Designing a nanobody against an Asgard thioredoxin-like protein

This site on a thioredoxin-like fold domain-containing protein from the Asgard group poses a mixed chemical problem. A helix sets acidic side chains beside hydrophobic ones, and the neighbouring loops offer both nonpolar surface and polar groups. A binder must cover the greasy parts without stranding charges away from water.

Target sequence: MSPGENTRTEKILYLVTQPGCVNCPAAKAVVEEAFEDTDIPVETINLQEMDDDLEFRLLEEQVFIASTPSIIVDNGGDLKLLYSGEVPTVDGIRRELGVA

Starting nanobody sequence: DVQLVESGGGLVQPGGSLRLSCAASGFTSSIKIAGWFRQAPGKEREFIGAIRWRGGGTYYAVSEKGRFTISRDNSKNTLYLQMNSLRPEDTAVYYCAAIALLYDGSGSAGFGIYWGQGTLVTVSS

Computed backbone of the complex, before any changes:
Amino acid sequence: MSPGENTRTEKILYLVTQPGCVNCPAAKAVVEEAFEDTDIPVETINLQEMDDDLEFRLLEEQVFIASTPSIIVDNGGDLKLLYSGEVPTVDGIRRELGVA
Amino acid sequence: DVQLVESGGGLVQPGGSLRLSCAASGFTSSIKIAGWFRQAPGKEREFIGAIRWRGGGTYYAVSEKGRFTISRDNSKNTLYLQMNSLRPEDTAVYYCAAIALLYDGSGSAGFGIYWGQGTLVTVSS
């Protein structure tokens, strides 16, 4: 068992968007800047074409997306909504994810 | 605006069976997933499982061991929970819930989550 297999971050950041979302390009720019030097994967998700497994997990975890853009962290199987309907600052989202 | 109404709760003996119904109304075409939760006295709300509203696919909580089956009837916009081999520990208020796509017309949308009022199931020895 390698120490690095689960000691590396298992976080995945989901940027939830949709067609016609006016604030989504700005949110994408923030997320790209905030995590460009990190190992945290960032997945952009179209709300209308979200993967079935993620949709079930959202219900199970009682996480709802009030509007787009929304930013969700998947921390080893635990989903948490960080931002909904707003564009965070680079420093703000880095702080939320514990990225120095 | 989706409305959910549960029915079918009541008193049942241990070992018995019960089928709960959840009738959906309003903008039901916007529903993506619907499912069941329960809350026993003094405990946190517990996920049981869910079903995709259109197409196929069910998903059960990891702790669920096959006594409960989720189904739906497309013609009635109704979600069901079939509960078998009931035990006193199954006593709870059972809630249906749904995630529906919301579109506000300004180019923004999200998921709304909707809850029924709950239906009480009592399993008494």

All structures and effects on binding described here are computed, not measured. Numbering is sequential along each chain rather than following an antibody scheme, and residues belong to the binder unless marked as the target's. Each variant is built on the working design, the best one so far.

Variant 1. G110→Y replaces a CDR3 glycine that only grazes target L47, I65, A66 and S67. Predicted binding improves greatly, and this becomes the working design. The tyrosine rests against target A66, although A109 loses its backbone hydrogen bond with target T68. Added surface coverage, and perhaps a less flexible loop, probably outweigh that loss.

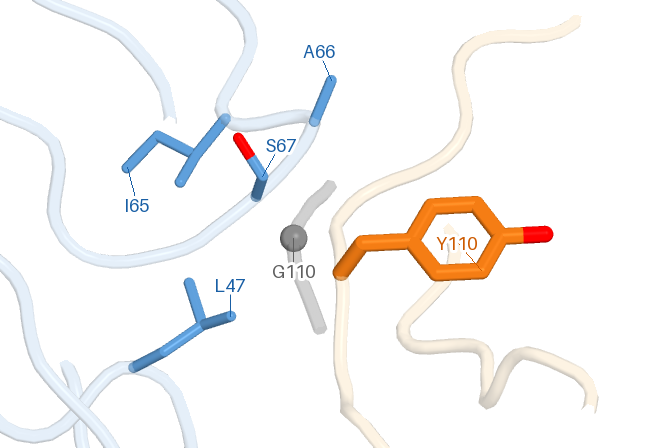
G110→Y beside target L47, I65, A66 and S67, with the old side chain gray, the new one orange and target residues blue. These views use one predicted model apiece and draw its polar contacts as dashes; the text follows the consensus of the predictions, so the two can differ.

Variant 2. S108→R alters a CDR3 serine that brushes target Q18. My read is that predicted affinity shows no real difference, so serine stays. Arginine meets the same glutamine just as lightly, apparently finding no partner for its charge.

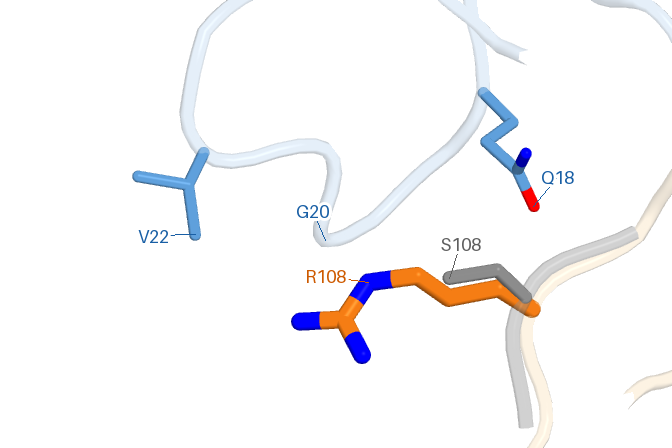
S108→R with target Q18, G20 and V22.

Variant 3. Y110→F removes the hydroxyl from the ring lying against target A66. Engineered into the working design, it preserves modelled binding, and tyrosine is kept. Phenylalanine makes the same contact, suggesting that the hydroxyl contributes little.

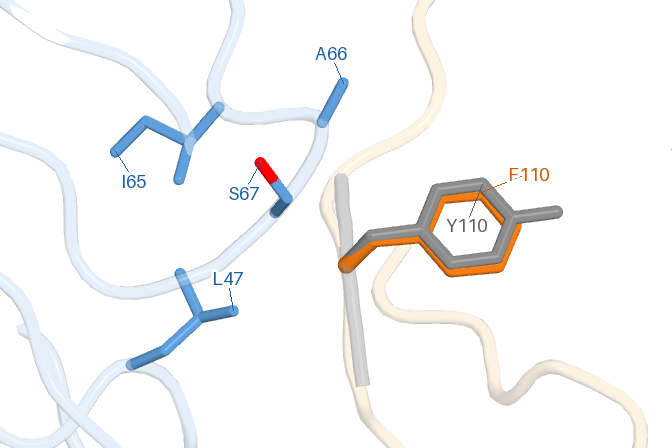
Y110→F with target L47, I65, A66 and S67.

Variant 4. K32→G and L101→V change a CDR1 lysine that forms a salt bridge with target E55 and a CDR3 leucine that touches target L47. When both are introduced, predicted binding weakens, and neither is kept. Glycine cannot form the bridge, valine makes no stable target contact, and R52 stops nestling against target D52 and F56. Shorter reach plausibly explains the loss, but the blame cannot be divided between the substitutions.

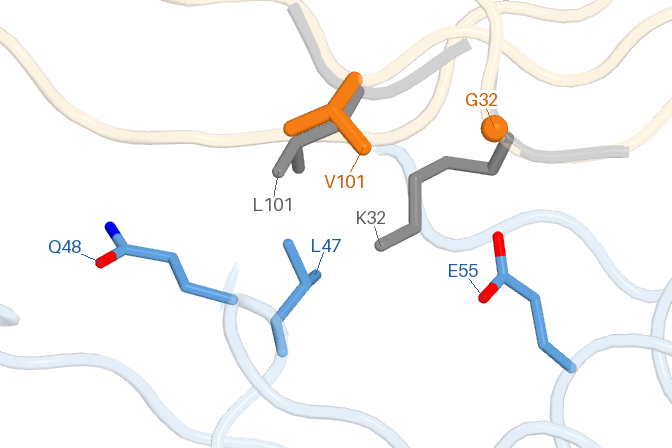
K32→G and L101→V with target L47, Q48 and E55.

Variant 5. R52→M replaces a CDR2 arginine that lies against target D52 and F56 and forms salt bridges with target D52 and E55. It is expected to leave affinity intact, and arginine stays. Methionine retains the packing without the bridges, while I33 and F111 lose contact with target E55. The bridges may earn little because charged groups must shed water to pair.

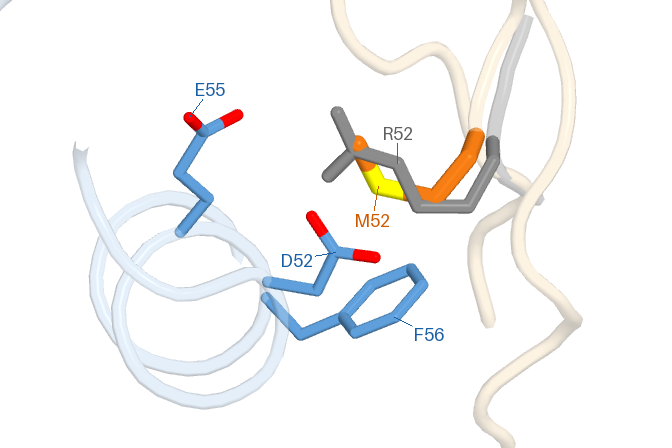
R52→M with target D52, E55 and F56.

Variant 6. A50→S and L101→N put polar groups where a CDR2 alanine meets target F56 and a CDR3 leucine meets target L47. Together they severely compromise computed affinity and are dropped. Serine only skims target F56 and L59, and asparagine holds no lasting contact. The binder also shifts, separating F37, Y59 and Y110 from their packing partners, target L59, E60 and A66 respectively. Polar groups probably suit these greasy surfaces poorly, though either substitution could dominate.

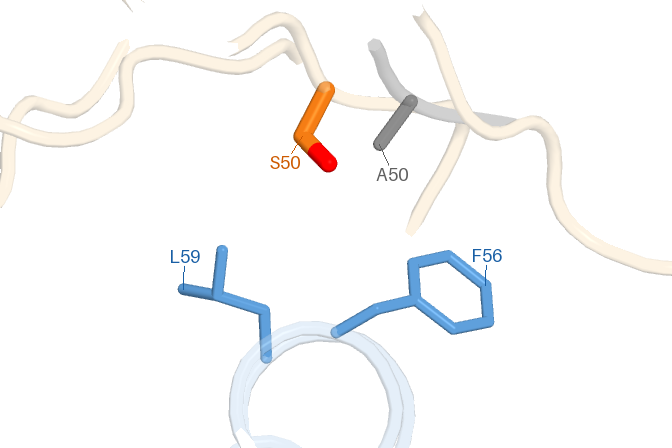
A50→S with target F56 and L59.

Variant 7. I99→T puts a smaller, more polar residue where CDR3 contacts target L58 and L59. Predicted binding remains comparable, and the working design is unchanged. Threonine still reaches target L59, but both it and F111 lose target L58, which suggests that covering this leucine is not essential.

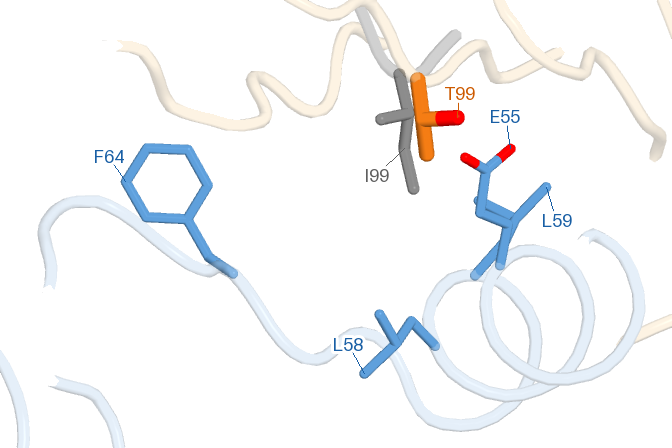
I99→T with target E55, L58, L59 and F64.

Variant 8. I51→K adds a charge at a CDR2 position that scarcely reaches target F56. I read the prediction as no real change in affinity, so isoleucine stays. Lysine is equally peripheral, probably because this side chain points away from the interface.

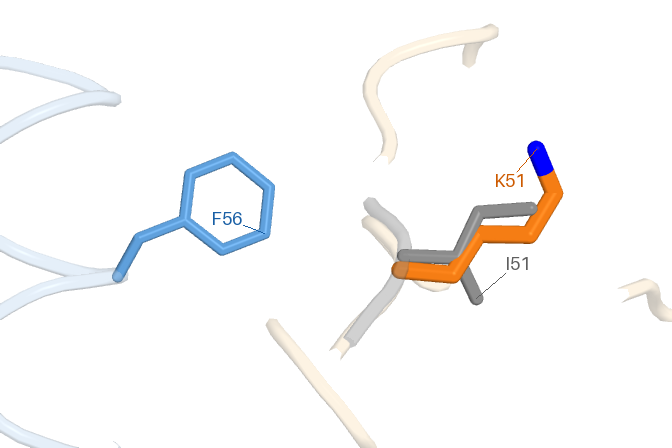
I51→K with target F56.

Variant 9. R52→K offers a different positive group in place of the arginine engaging target D52, E55 and F56. In the working design it preserves computed binding and is not adopted. Lysine reproduces both the packing and the salt bridges, so arginine's particular shape seems unnecessary.

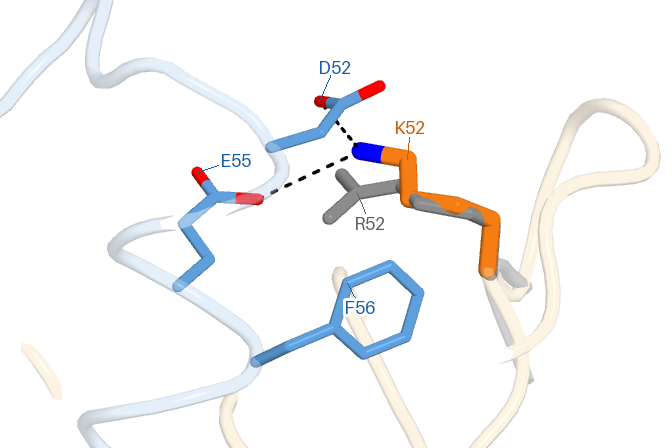
R52→K with target D52, E55 and F56.

Variant 10. R52→L trades that same arginine, with its bridges to target D52 and E55, for a branched hydrocarbon. When it is introduced, modelled binding is essentially unchanged, and arginine again stays. Leucine sits against target D52 and F56 without any bridge. Every residue tried here shares that packing, which may matter more than charge.

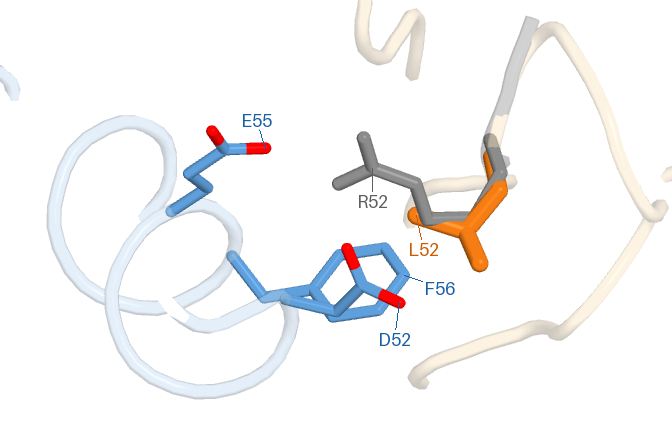
R52→L with target D52, E55 and F56.

Variant 11. A109→P changes a CDR3 alanine that touches target Q48 and hydrogen-bonds through its backbone to target Q18. It is expected to lower affinity sharply and is discarded. Proline contacts both glutamines, but the hydrogen bond disappears. Proline lacks an amide hydrogen and restricts backbone angles, and either property could explain the cost.

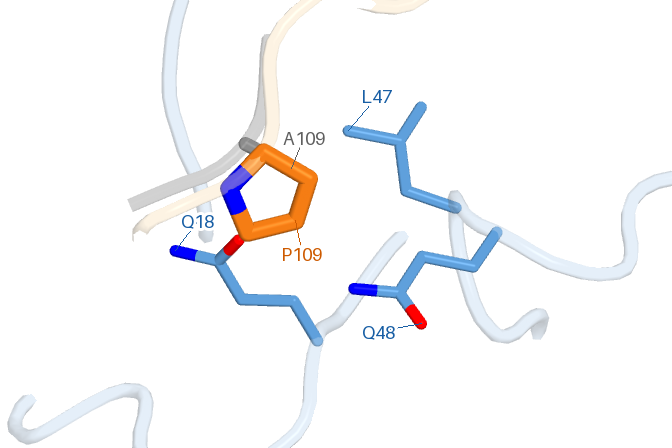
A109→P with target Q18, L47 and Q48.

Variant 12. Y59→F and F111→M alter two aromatic residues. Y59, in CDR2, lies against target F56 and E60 and hydrogen-bonds to the latter, while F111, in CDR3, contacts target L47, M50, E55, L58 and I65. Predicted affinity is conserved, and neither substitution is carried forward. F59 keeps the packing without the hydrogen bond. M111 retains target M50, L58 and I65, including the backbone hydrogen bond to that isoleucine. The remaining nonpolar coverage appears sufficient.

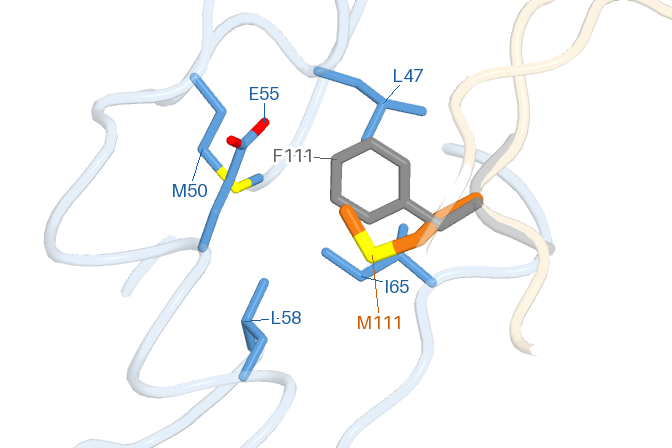
F111→M with target L47, M50, E55, L58 and I65.

Variant 13. A50→V enlarges the alanine facing target F56. Modelled binding deteriorates, so alanine stays. Valine touches both target F56 and L59, so the contacts alone do not explain the loss. One possibility is that its branched side chain crowds a tight space against the helix.

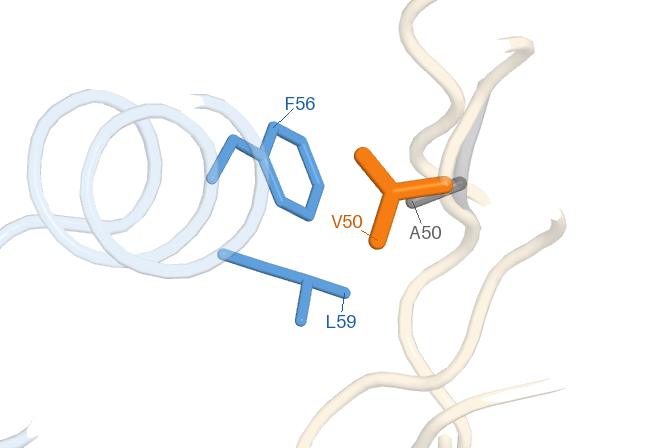
A50→V with target F56 and L59.

Variant 14. S108→L and F111→L replace the serine brushing target Q18 and the ring spanning target L47, M50, E55, L58 and I65. My read is a predicted gain in affinity, and both enter the working design. L108 settles against target Q18 and G20. L111 keeps target L47, M50 and I65, along with the backbone hydrogen bond. New coverage of the target loop by L108 is a plausible cause, but neither substitution is tested alone.

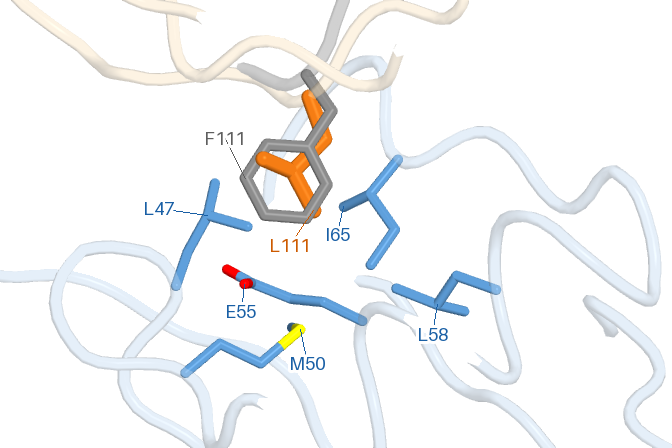
F111→L with target L47, M50, E55, L58 and I65.

Variant 15. I99→L moves the branch point of the side chain touching target L58 and L59. Engineered into the working design, it tightens predicted binding and is kept. Leucine lies against target E55 instead, and I113 gains contact with target V63. Since the two residues are isomers, the benefit probably comes from shape, perhaps by letting CDR3 seat differently.

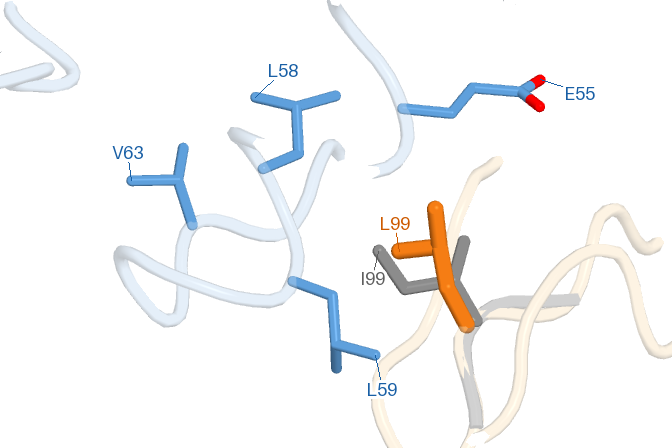
I99→L with target E55, L58, L59 and V63.

Variant 16. T58→F places a ring at a CDR2 position in only glancing contact with target F56. With it, computed binding is essentially unchanged, and threonine stays. The ring engages the target no more closely, so its bulk probably goes unused.

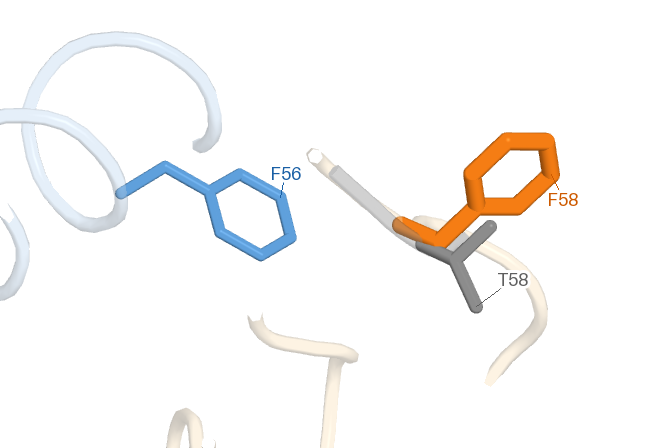
T58→F with target F56.

Variant 17. Y59→L replaces the tyrosine that rests against target F56 and E60 and hydrogen-bonds to that glutamate. It is expected to leave affinity intact, and tyrosine is retained. Leucine keeps only target F56, suggesting that this nonpolar contact is the useful part.

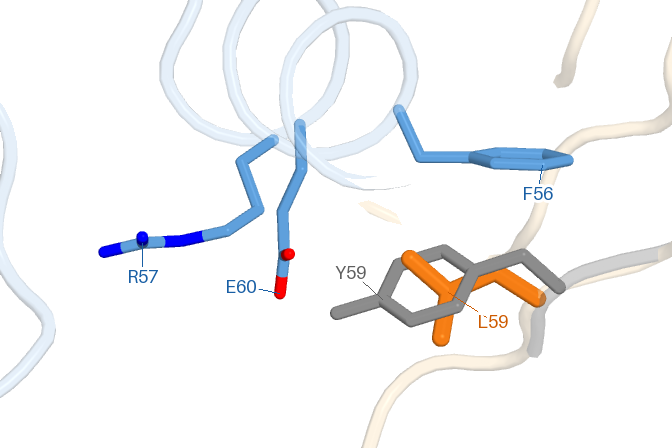
Y59→L with target F56, R57 and E60.

The best design overall carries I99→L, S108→L, G110→Y and F111→L. It is predicted to bind far better than the starting nanobody, and its interface is modelled with confidence.

Final sequence: DVQLVESGGGLVQPGGSLRLSCAASGFTSSIKIAGWFRQAPGKEREFIGAIRWRGGGTYYAVSEKGRFTISRDNSKNTLYLQMNSLRPEDTAVYYCAALALLYDGSGLAYLGIYWGQGTLVTVSS

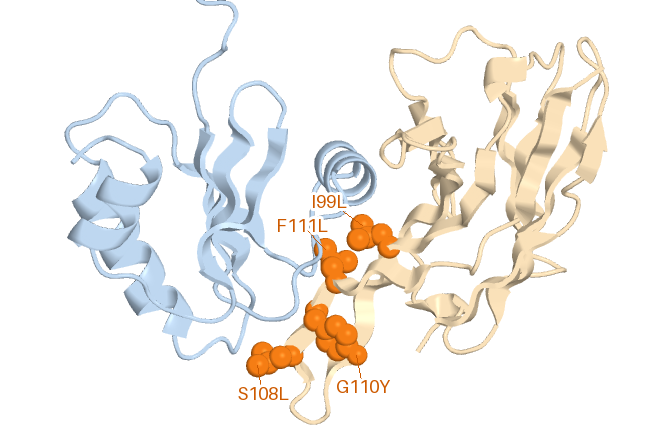
The final complex, with the target pale blue, the binder pale orange and the side chains that differ from the start as orange spheres.

Against this target, the predictions favor a CDR3 that lays nonpolar side chains over the target's loops. That means an aromatic ring at 110 against target A66, leucine at 99 beside the helix, and the leucine pair at 108 and 111, with I113 covering target V63 and F64. They also favor a backbone that keeps the hydrogen bonds from A109 to target Q18 and from residue 111 to target I65.

Along the helix, I33, A50, R52 and Y59 surround target F56, while the unvaried framework residues F37, F47 and W115 together cover target L59, E60 and Q62. Position 50 does best as a small alanine. Positions 52 and 59 accept several side chains with substantial nonpolar surface, and their salt bridges or hydrogen bond appear optional. Added charge at 51 or 108, or bulk at 58, brings no predicted benefit. The predictions argue against proline at 109, valine at 50, shortening 32 and 101 together, and making 50 and 101 polar together.